# Minibinder design review: the hemerythrin interface

The binder covers a patch of hemerythrin where an exposed loop meets neighboring helices, mixing hydrophobic side chains with charged ones. The target protein comes from Telmatospirillum sp., and the binder has 77 residues. Every structure and binding effect described here is inferred by computation, and none has been measured.

Target sequence: MPATPTDILMAEHRIIEKVIAAMRRFADALSSGQDVDRPALAGMVPFMRQFADAHHHGKEEHRLFPVLVACGLPAENGPVQVMCSEHEIGRQLVGDLAAAIDAYGPGAPEDARRTLAEALLAIADFYSQHIWKEDNVLFPMAGRVLDPDSVAGVLAAFSEVTMPEDQRQAFISYADGL

Starting binder: RELTPEELKEAGRRAYKWVKEIYKDEELSPEQREMLERFGKGDVSEEELRKFIRETLPPFFSPEVTLEQFYKFLKKV

Predicted complex (target, then binder):
């Protein structure tokens, strides 16, 4: 059975959630005075920027959401605009995380560790709620709004915006190993 | 534009149906369940519908959303 556009996006949410769970575990470890796996920490920003944002949100913003609006969802003040605004907030939070990681060097002082833990939790909490809204509200609604021709068009558009398969698999393996 | 009384009743009924698809009963407070039962019967004011959007739903609409925009959305879901 061919996957729908929202099936593809929801499968990506499951991958993103693995990184989110690791962010919570790292924040807990830092708050308990423990160090964290630095290579794993360093991989979080590229994952969020490239897999979660450029690839995943890119499909949503440039391929799915415009079709939802064309099919009758409000262009302004409703779920499409709100989700896009939340993607921008997420970008800012990832920037905060990147700065916090830069400050977390060997022998990092307590305030740098606290700032990092806070940055990790901010992303994890924000993205968990964001994903919940997409999984449970927006994507089921998309299934009601999109007719078969629109579904086919969005699937074709997803195929045009591709992350290299080797890179995609590397991000999936990274998430799996956390 | 403002909703007609008939549109407002329909918005309440549609909001009730939609929330039942989103939430399990145990995820709603007794007060929220009572409000939604009234909405399901068409017993809703504009003020109550605006409060529903702001406080009962997850953050899904901007503060600038009008009741007409919300009603149009409800007709799609």
């Amino acid at each position: 059975m061919p996957a729908t556009p929202t099936d593809i996006l929801m499968a990506e949410h499951r991958i993103i959630e693995k990184v989110i769970a690791a962010m919570r575990r790292f924040a807990d470890a830092l708050s308990s005075g423990q160090d964290v796996d630095r290579p794993a920490l360093a991989g979080m920003v590229p994952f969020m920027r490239q897999f979660a944002d450029a690839h995943h949100h890119g499909k949503e913003e440039h391929r799915l959401f415009p079709v939802l609006v064309a099919c009758g969802l409000p262009a302004e003040n409703g779920p499409v605009q709100v989700m896009c605004s939340e993607h921008e907030i997420g970008r800012q939070l990832v920037g905060d995380l990147a700065a916090a990681i830069d400050a977390y060097g060997p022998g990092a002082p307590e305030d740098a560790r606290r700032t990092l833990a806070e940055a990790l939790l901010a992303i994890a909490d924000f993205y968990s709620q964001h994903i919940w809204k997409e999984d449970n509200v927006l994507f089921p609604m998309a299934g009601r709004v999109l007719d078969p021709d629109s579904v086919a068009g969005v699937l074709a558009a997803f195929s045009e915006v591709t992350m290299p398969e080797d890179q995609r698999q590397a991000f999936i393996s990274y998430a799996d190993g956390l | 534009r403002e909703l007609t009384p008939e549109e407002l009743k329909e918005a309440g009924r549609r909001a009730y149906k939609w929330v039942k698809e989103i939430y399990k009963d145990e995820e709603l407070s007794p007060e929220q369940r009572e409000m939604l039962e009234r909405f399901g019967k068409g017993d809703v004011s504009e003020e109550e519908l605006r409060k529903f959007i702001r406080e009962t739903l997850p953050p899904f609409f901007s503060p600038e959303v009008t009741l007409e925009q919300f009603y149009k959305f409800l007709k799609k879901v």

Each step mutates the current lead, initially the starting binder, and is judged against it. Mutations are always in the binder.

## 1. P59D and Q69E

The backbone of binder loop residue P59 hydrogen-bonds to target K133, while Q69, in helix 4, hydrogen-bonds to target N77. Predicted affinity increases greatly, and both mutations enter the current lead.

D59 packs against K133 and forms a salt bridge with it, and E69 keeps the N77 bond. The new charge pair plausibly outweighs D59's proximity to the target's acidic E86, though neither mutation is tested alone.

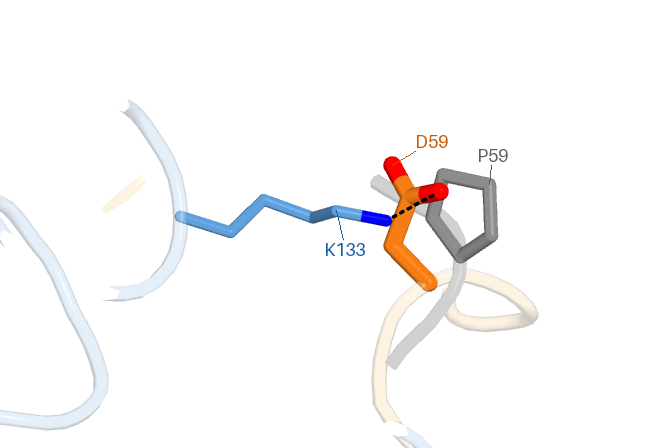
P59D beside target K133, with the old side chain gray, the new one orange and target residues blue. These views use one predicted model apiece and draw its polar contacts as dashes; the description keeps to bonds found in a majority of the models.

## 2. W18Q, D59Q and V77E

W18, in helix 1, grazes target V137, M141 and R144, and D59 pairs with K133. Binder V77 rests on target M141 and bonds through its backbone to R144. Predicted binding is sharply reduced.

No reliable pose emerges. Losing the acid and two hydrophobic side chains could all contribute.

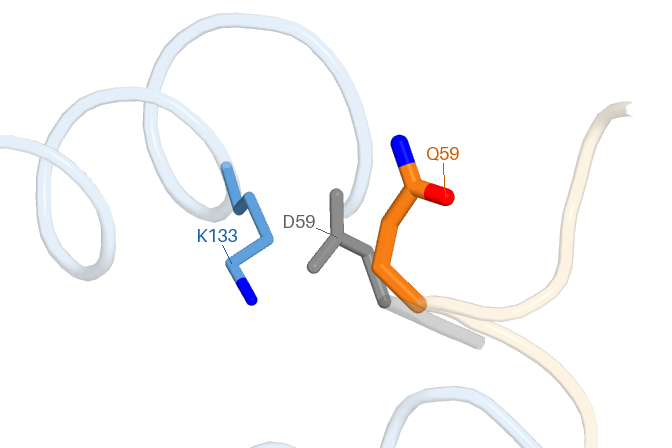
D59Q with target K133.

## 3. I22L and F60Q

I22, in helix 1, leans on target V137, and loop residue F60 lies against target P79, K133 and V137. By the model, the variant is far less likely to bind.

Its placement is uncertain. Replacing an aromatic ring with a polar amide seems more disruptive than exchanging isomers, but the effects are not separated.

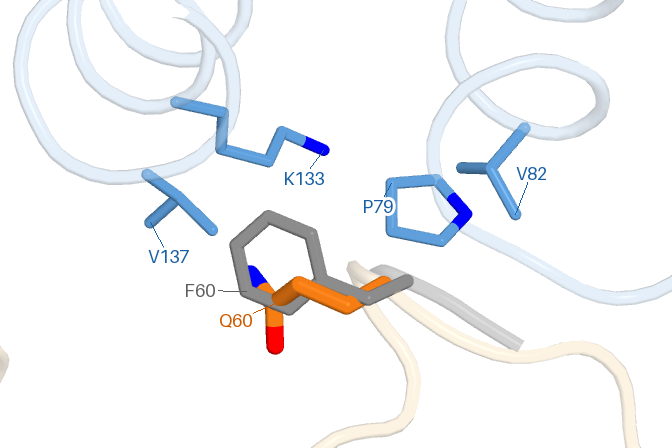
F60Q among target P79, V82, K133 and V137.

## 4. D59L and E64D

D59 holds the salt bridge to target K133, whereas loop residue E64 only brushes target N77. Predicted affinity decreases steeply.

The model cannot settle on a complex. Leucine has no charge to offer lysine, making it the likelier cause.

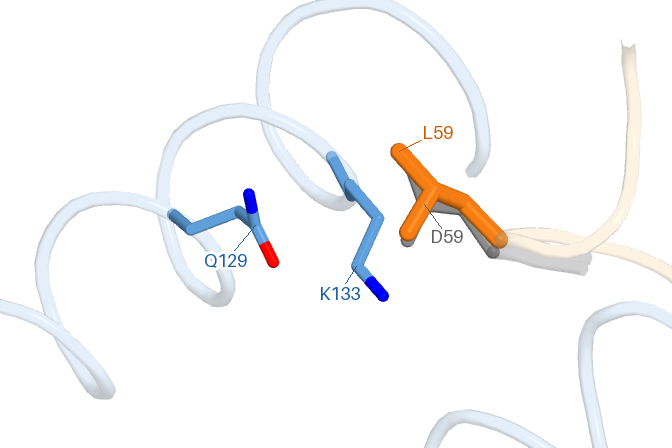
D59L near target Q129 and K133.

## 5. S62D and K76E

Loop residue S62 packs on target N77 and makes two hydrogen bonds to it, one between backbones. K76, in helix 4, touches target G72. Predicted binding is much reduced.

D62 keeps the packing and backbone bond but loses the other bond, and E76 still touches G72. The missing bond or the added negative charge may be responsible.

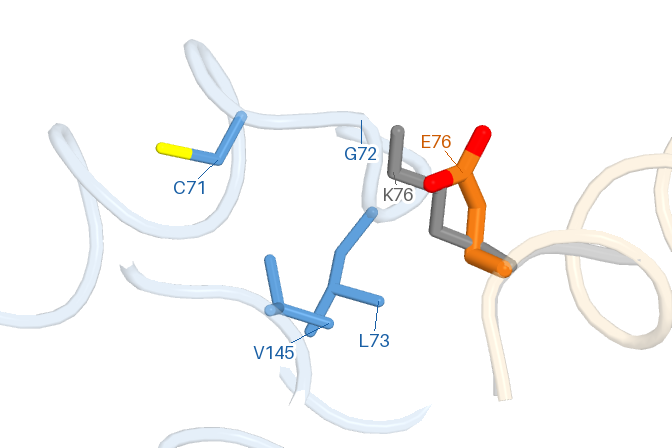
K76E beside target C71, G72, L73 and V145.

## 6. I22S, E64R and K76Y

I22 contacts target V137, E64 skims target N77, and K76 sits against target G72. This combination is much less likely to bind, according to the model.

There is no dependable pose to inspect. Serine may leave V137 poorly covered, but the charge reversal and the tyrosine cloud that reading.

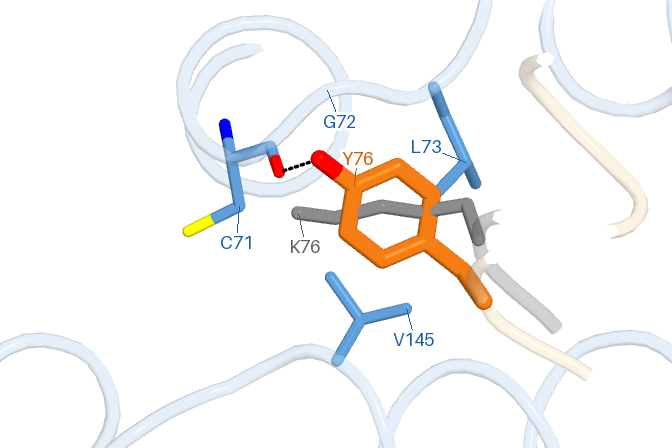
K76Y with target C71, G72, L73 and V145.

## 7. D59Y, F61I and S62T

These loop positions engage target K133 (D59), G78 and P79 (F61), and N77 (S62). A large decrease in predicted affinity follows.

The binder finds no convincing placement. The salt bridge is no longer possible, and two beta-branched residues may distort the loop.

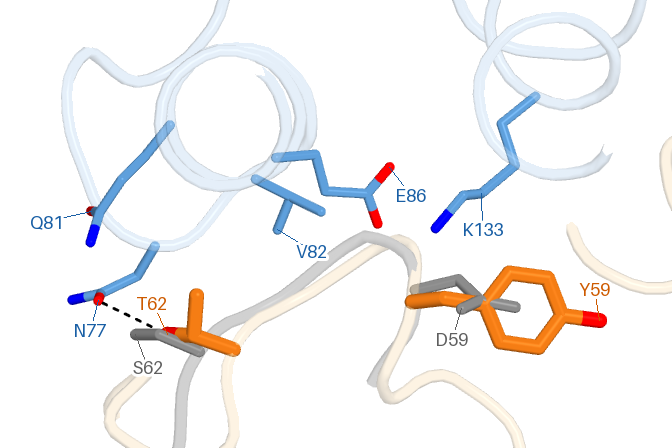
D59Y and S62T near target N77, Q81, V82, E86 and K133.

## 8. F60M and E64A

F60 covers target P79, K133 and V137, while E64 lies at the fringe of target N77. Predicted binding is reduced.

M60 keeps those partners and also reaches target M83 and L138, and A64 remains marginal. However, D59 loses its packing and salt bridge with K133. Methionine may fill the site while shifting the loop unfavorably.

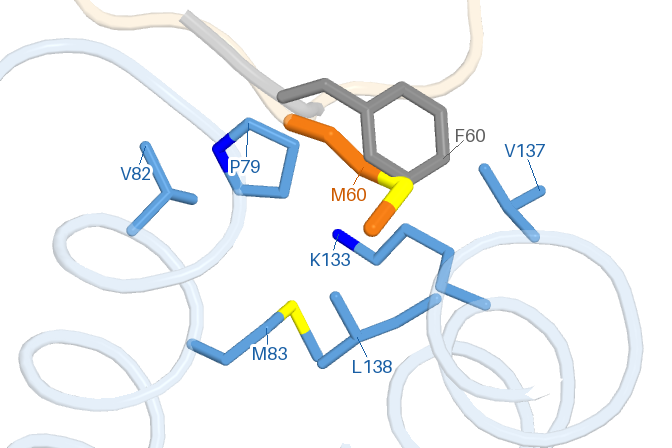
F60M among target P79, V82, M83, K133, V137 and L138.

## 9. E26V, R50E and P58A

Neither E26, in a loop, nor R50, in helix 3, contacts the target consistently, and P58 just grazes target V82. Predicted binding is improved, and all three mutations join the current lead.

V26 now packs on target W132, as does binder Y23, and binder W18 settles onto target M141. E50 stays clear of the target and A58 remains peripheral. Hydrophobic cover for W132 is a plausible explanation, although valine's share is not isolated.

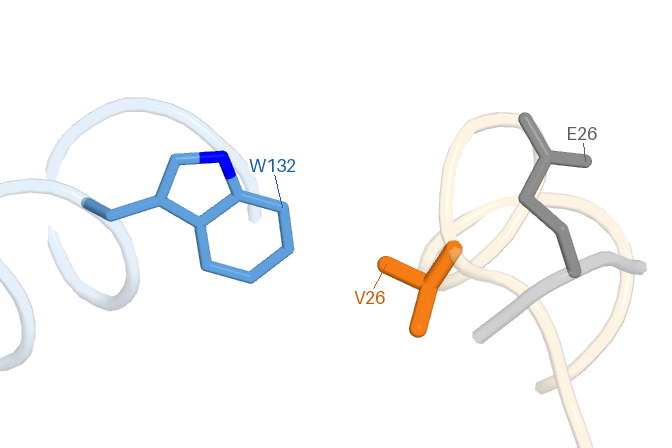
E26V beside target W132, with the old binder laid onto the new pose.

## 10. F60E and E64Y

F60 rests on target P79, K133 and V137, and E64 hardly meets target N77. The model rates this variant far less likely to bind.

No trustworthy pose results. Even with K133 nearby, a carboxylate probably suits this largely nonpolar site poorly.

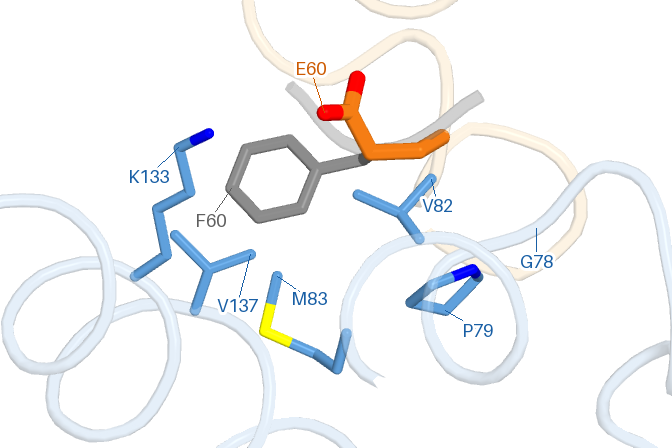
F60E among target G78, P79, V82, M83, K133 and V137.

## 11. D59L, F60T and K76F

D59 and F60 both touch target K133, with F60 also on P79 and V137, while K76 meets target G72. Predicted affinity decreases heavily.

The complex is unresolved. The loop gives up both its acid and its central ring, a likely cause whatever F76 contributes.

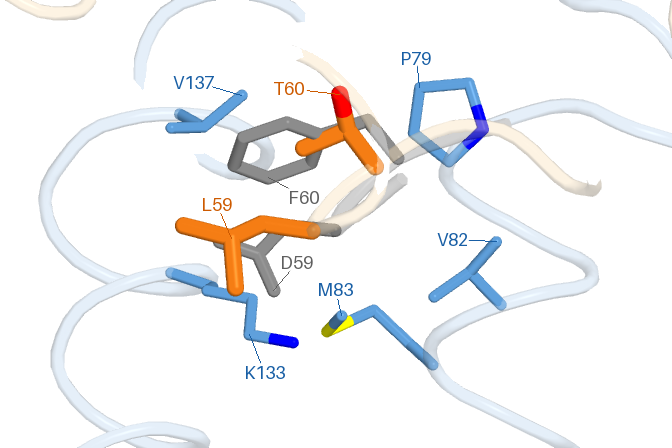
F60T and D59L near target P79, V82, M83, K133 and V137.

## 12. E69N and F73V

In helix 4, E69 hydrogen-bonds to target N77, and binder F73 spans target L73, P74, P79 and M141. The variant is less likely to bind, by the model.

N69 touches P74 instead of bonding to N77, V73 misses L73, and binder V26 leaves target W132. Both shorter side chains appear to lack the necessary reach.

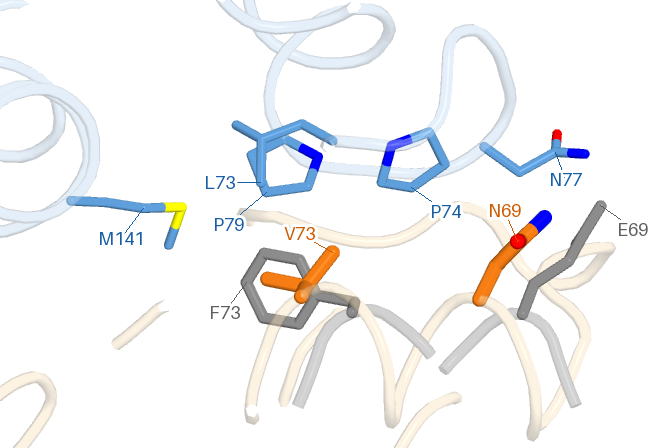
F73V and E69N with target L73, P74, N77, P79 and M141.

## 13. W18V, E64D and E69Q

W18 lies on target M141, while E64 brushes target N77 and E69 bonds to it. Predicted affinity decreases.

V18 makes no stable contact, and binder Y23 and V26 both leave target W132. D64 and Q69 preserve their predecessors' contacts, so the missing tryptophan may be letting helix 1 shift. A pose survives with E64D here, which adds suspicion to D59L in step 4.

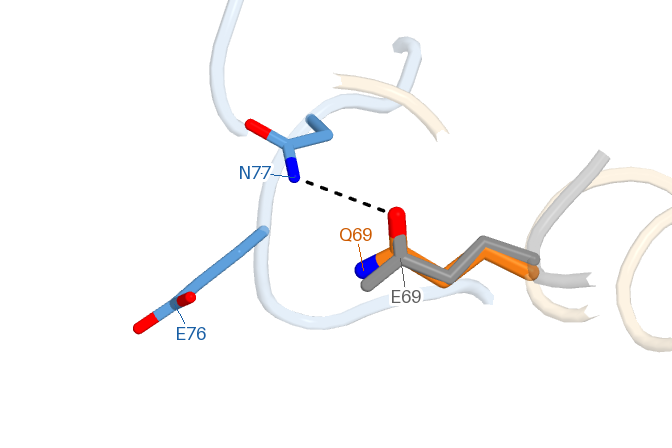
E69Q beside target E76 and N77.

## 14. F60Q and E64S

F60 bridges target P79, K133 and V137, and E64 sits at the edge of target N77. Predicted binding is greatly reduced.

Q60 retains only V137, and S64 is still peripheral. Binder V26 loses target W132, and binder F73 loses target L73. The ring probably helps seat the wider interface.

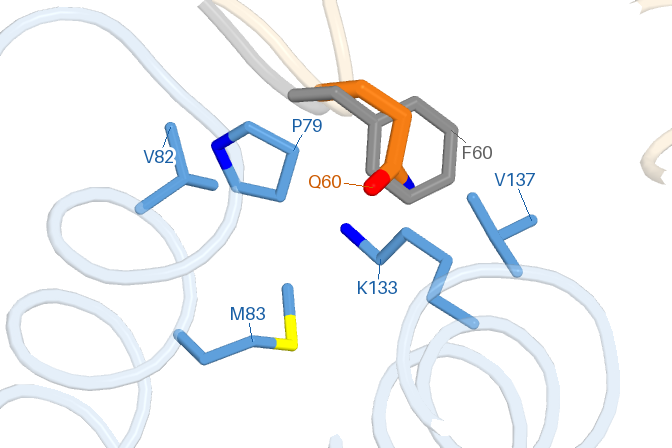
F60Q with target P79, V82, M83, K133 and V137.

## 15. A58S, E69M and V77E

A58 skims target V82, and E69 bonds to target N77. Binder V77 packs on target M141, with a backbone bond to R144. Binding becomes far less likely in the model.

E77 keeps M141 and trades the backbone bond for a salt bridge to R144. M69 packs on N77 without bonding, S58 has no lasting contact, and binder V26 leaves target W132. The new charge pair apparently cannot offset these losses.

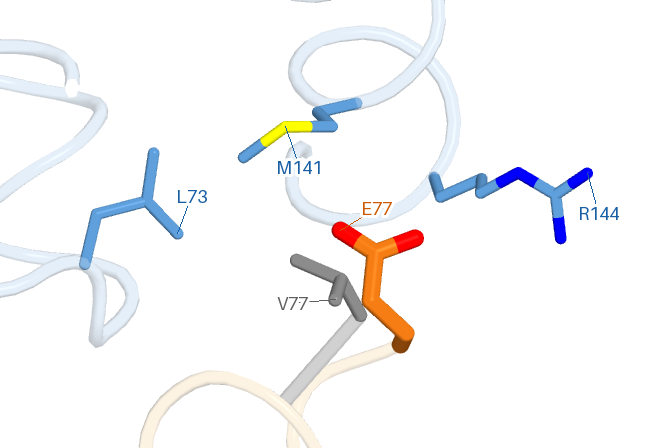
V77E beside target L73, M141 and R144.

## 16. F60R and E69Q

F60 sits against target P79, K133 and V137, and E69 accepts a hydrogen bond from target N77. Predicted affinity decreases sharply.

No credible pose is found. Q69 has bonded to N77 in earlier designs, so suspicion falls on arginine, which would bring positive charge beside K133.

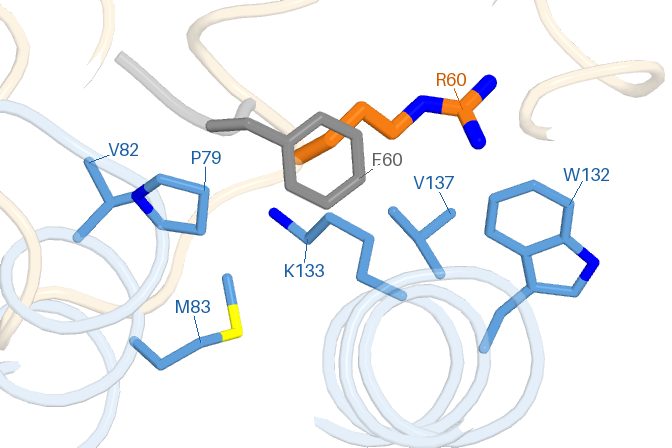
F60R near target P79, V82, M83, W132, K133 and V137, with the variant laid onto the earlier design's pose.

## 17. I22L, A58D and F60Y

I22 touches target V137, A58 grazes target V82, and F60 contacts target P79, K133 and V137. Predicted binding is reduced by a wide margin.

L22 keeps V137, but Y60 loses P79, D58 has no steady partner, and binder Y23 leaves target W132. Tyrosine's hydroxyl may be hard to accommodate, though the other mutations could share the blame.

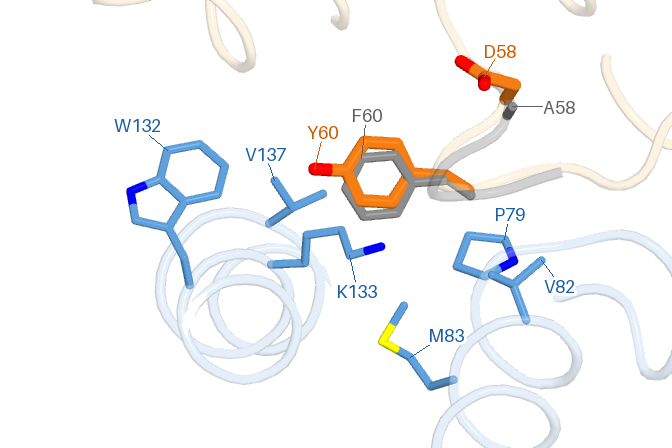
F60Y and A58D near target P79, V82, M83, W132, K133 and V137.

## What this target asks of a binder

The best design comes from step 9 and carries E26V, R50E, P58A, P59D and Q69E. Its modelled interface is confident, and its predicted binding is far better than the starting binder's.

Final binder: RELTPEELKEAGRRAYKWVKEIYKDVELSPEQREMLERFGKGDVSEEELEKFIRETLADFFSPEVTLEEFYKFLKKV

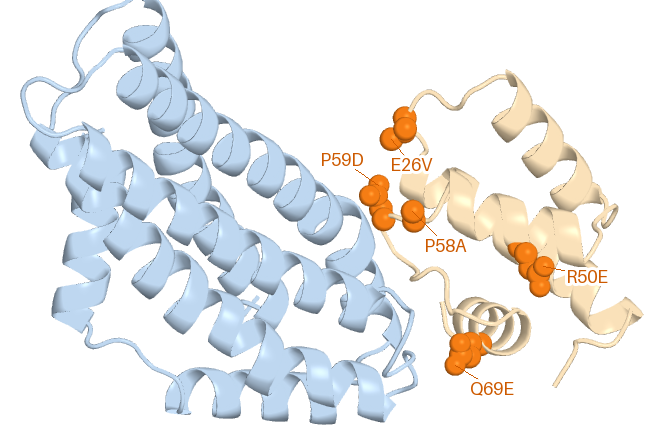
The final complex, with the target pale blue, the binder pale orange and side chains that differ from the start as orange spheres.

In the binder's central loop, the predictions favor aspartate at 59 facing target K133, phenylalanine at 60 across P79, K133 and V137, and a second ring at 61 over G78 and P79. Target N77 is best served by hydrogen-bonding partners, here S62 and E69, with binder V65 packed alongside.

Around that loop, they favor hydrophobic cover: binder Y23 and V26 on target W132, I22 on target V137, and W18, F73 and V77 on target M141, with F73 also reaching target L73, P74 and P79.

They argue against removing the acid at 59, shrinking the aromatics at 18 and 73, or replacing F60, especially with a polar or charged residue. Extra contacts or a new salt bridge do not raise predicted affinity in variants that lose existing interactions. Because every mutation is tested alongside others, these preferences remain inferences, best supported at binder positions 59 and 60.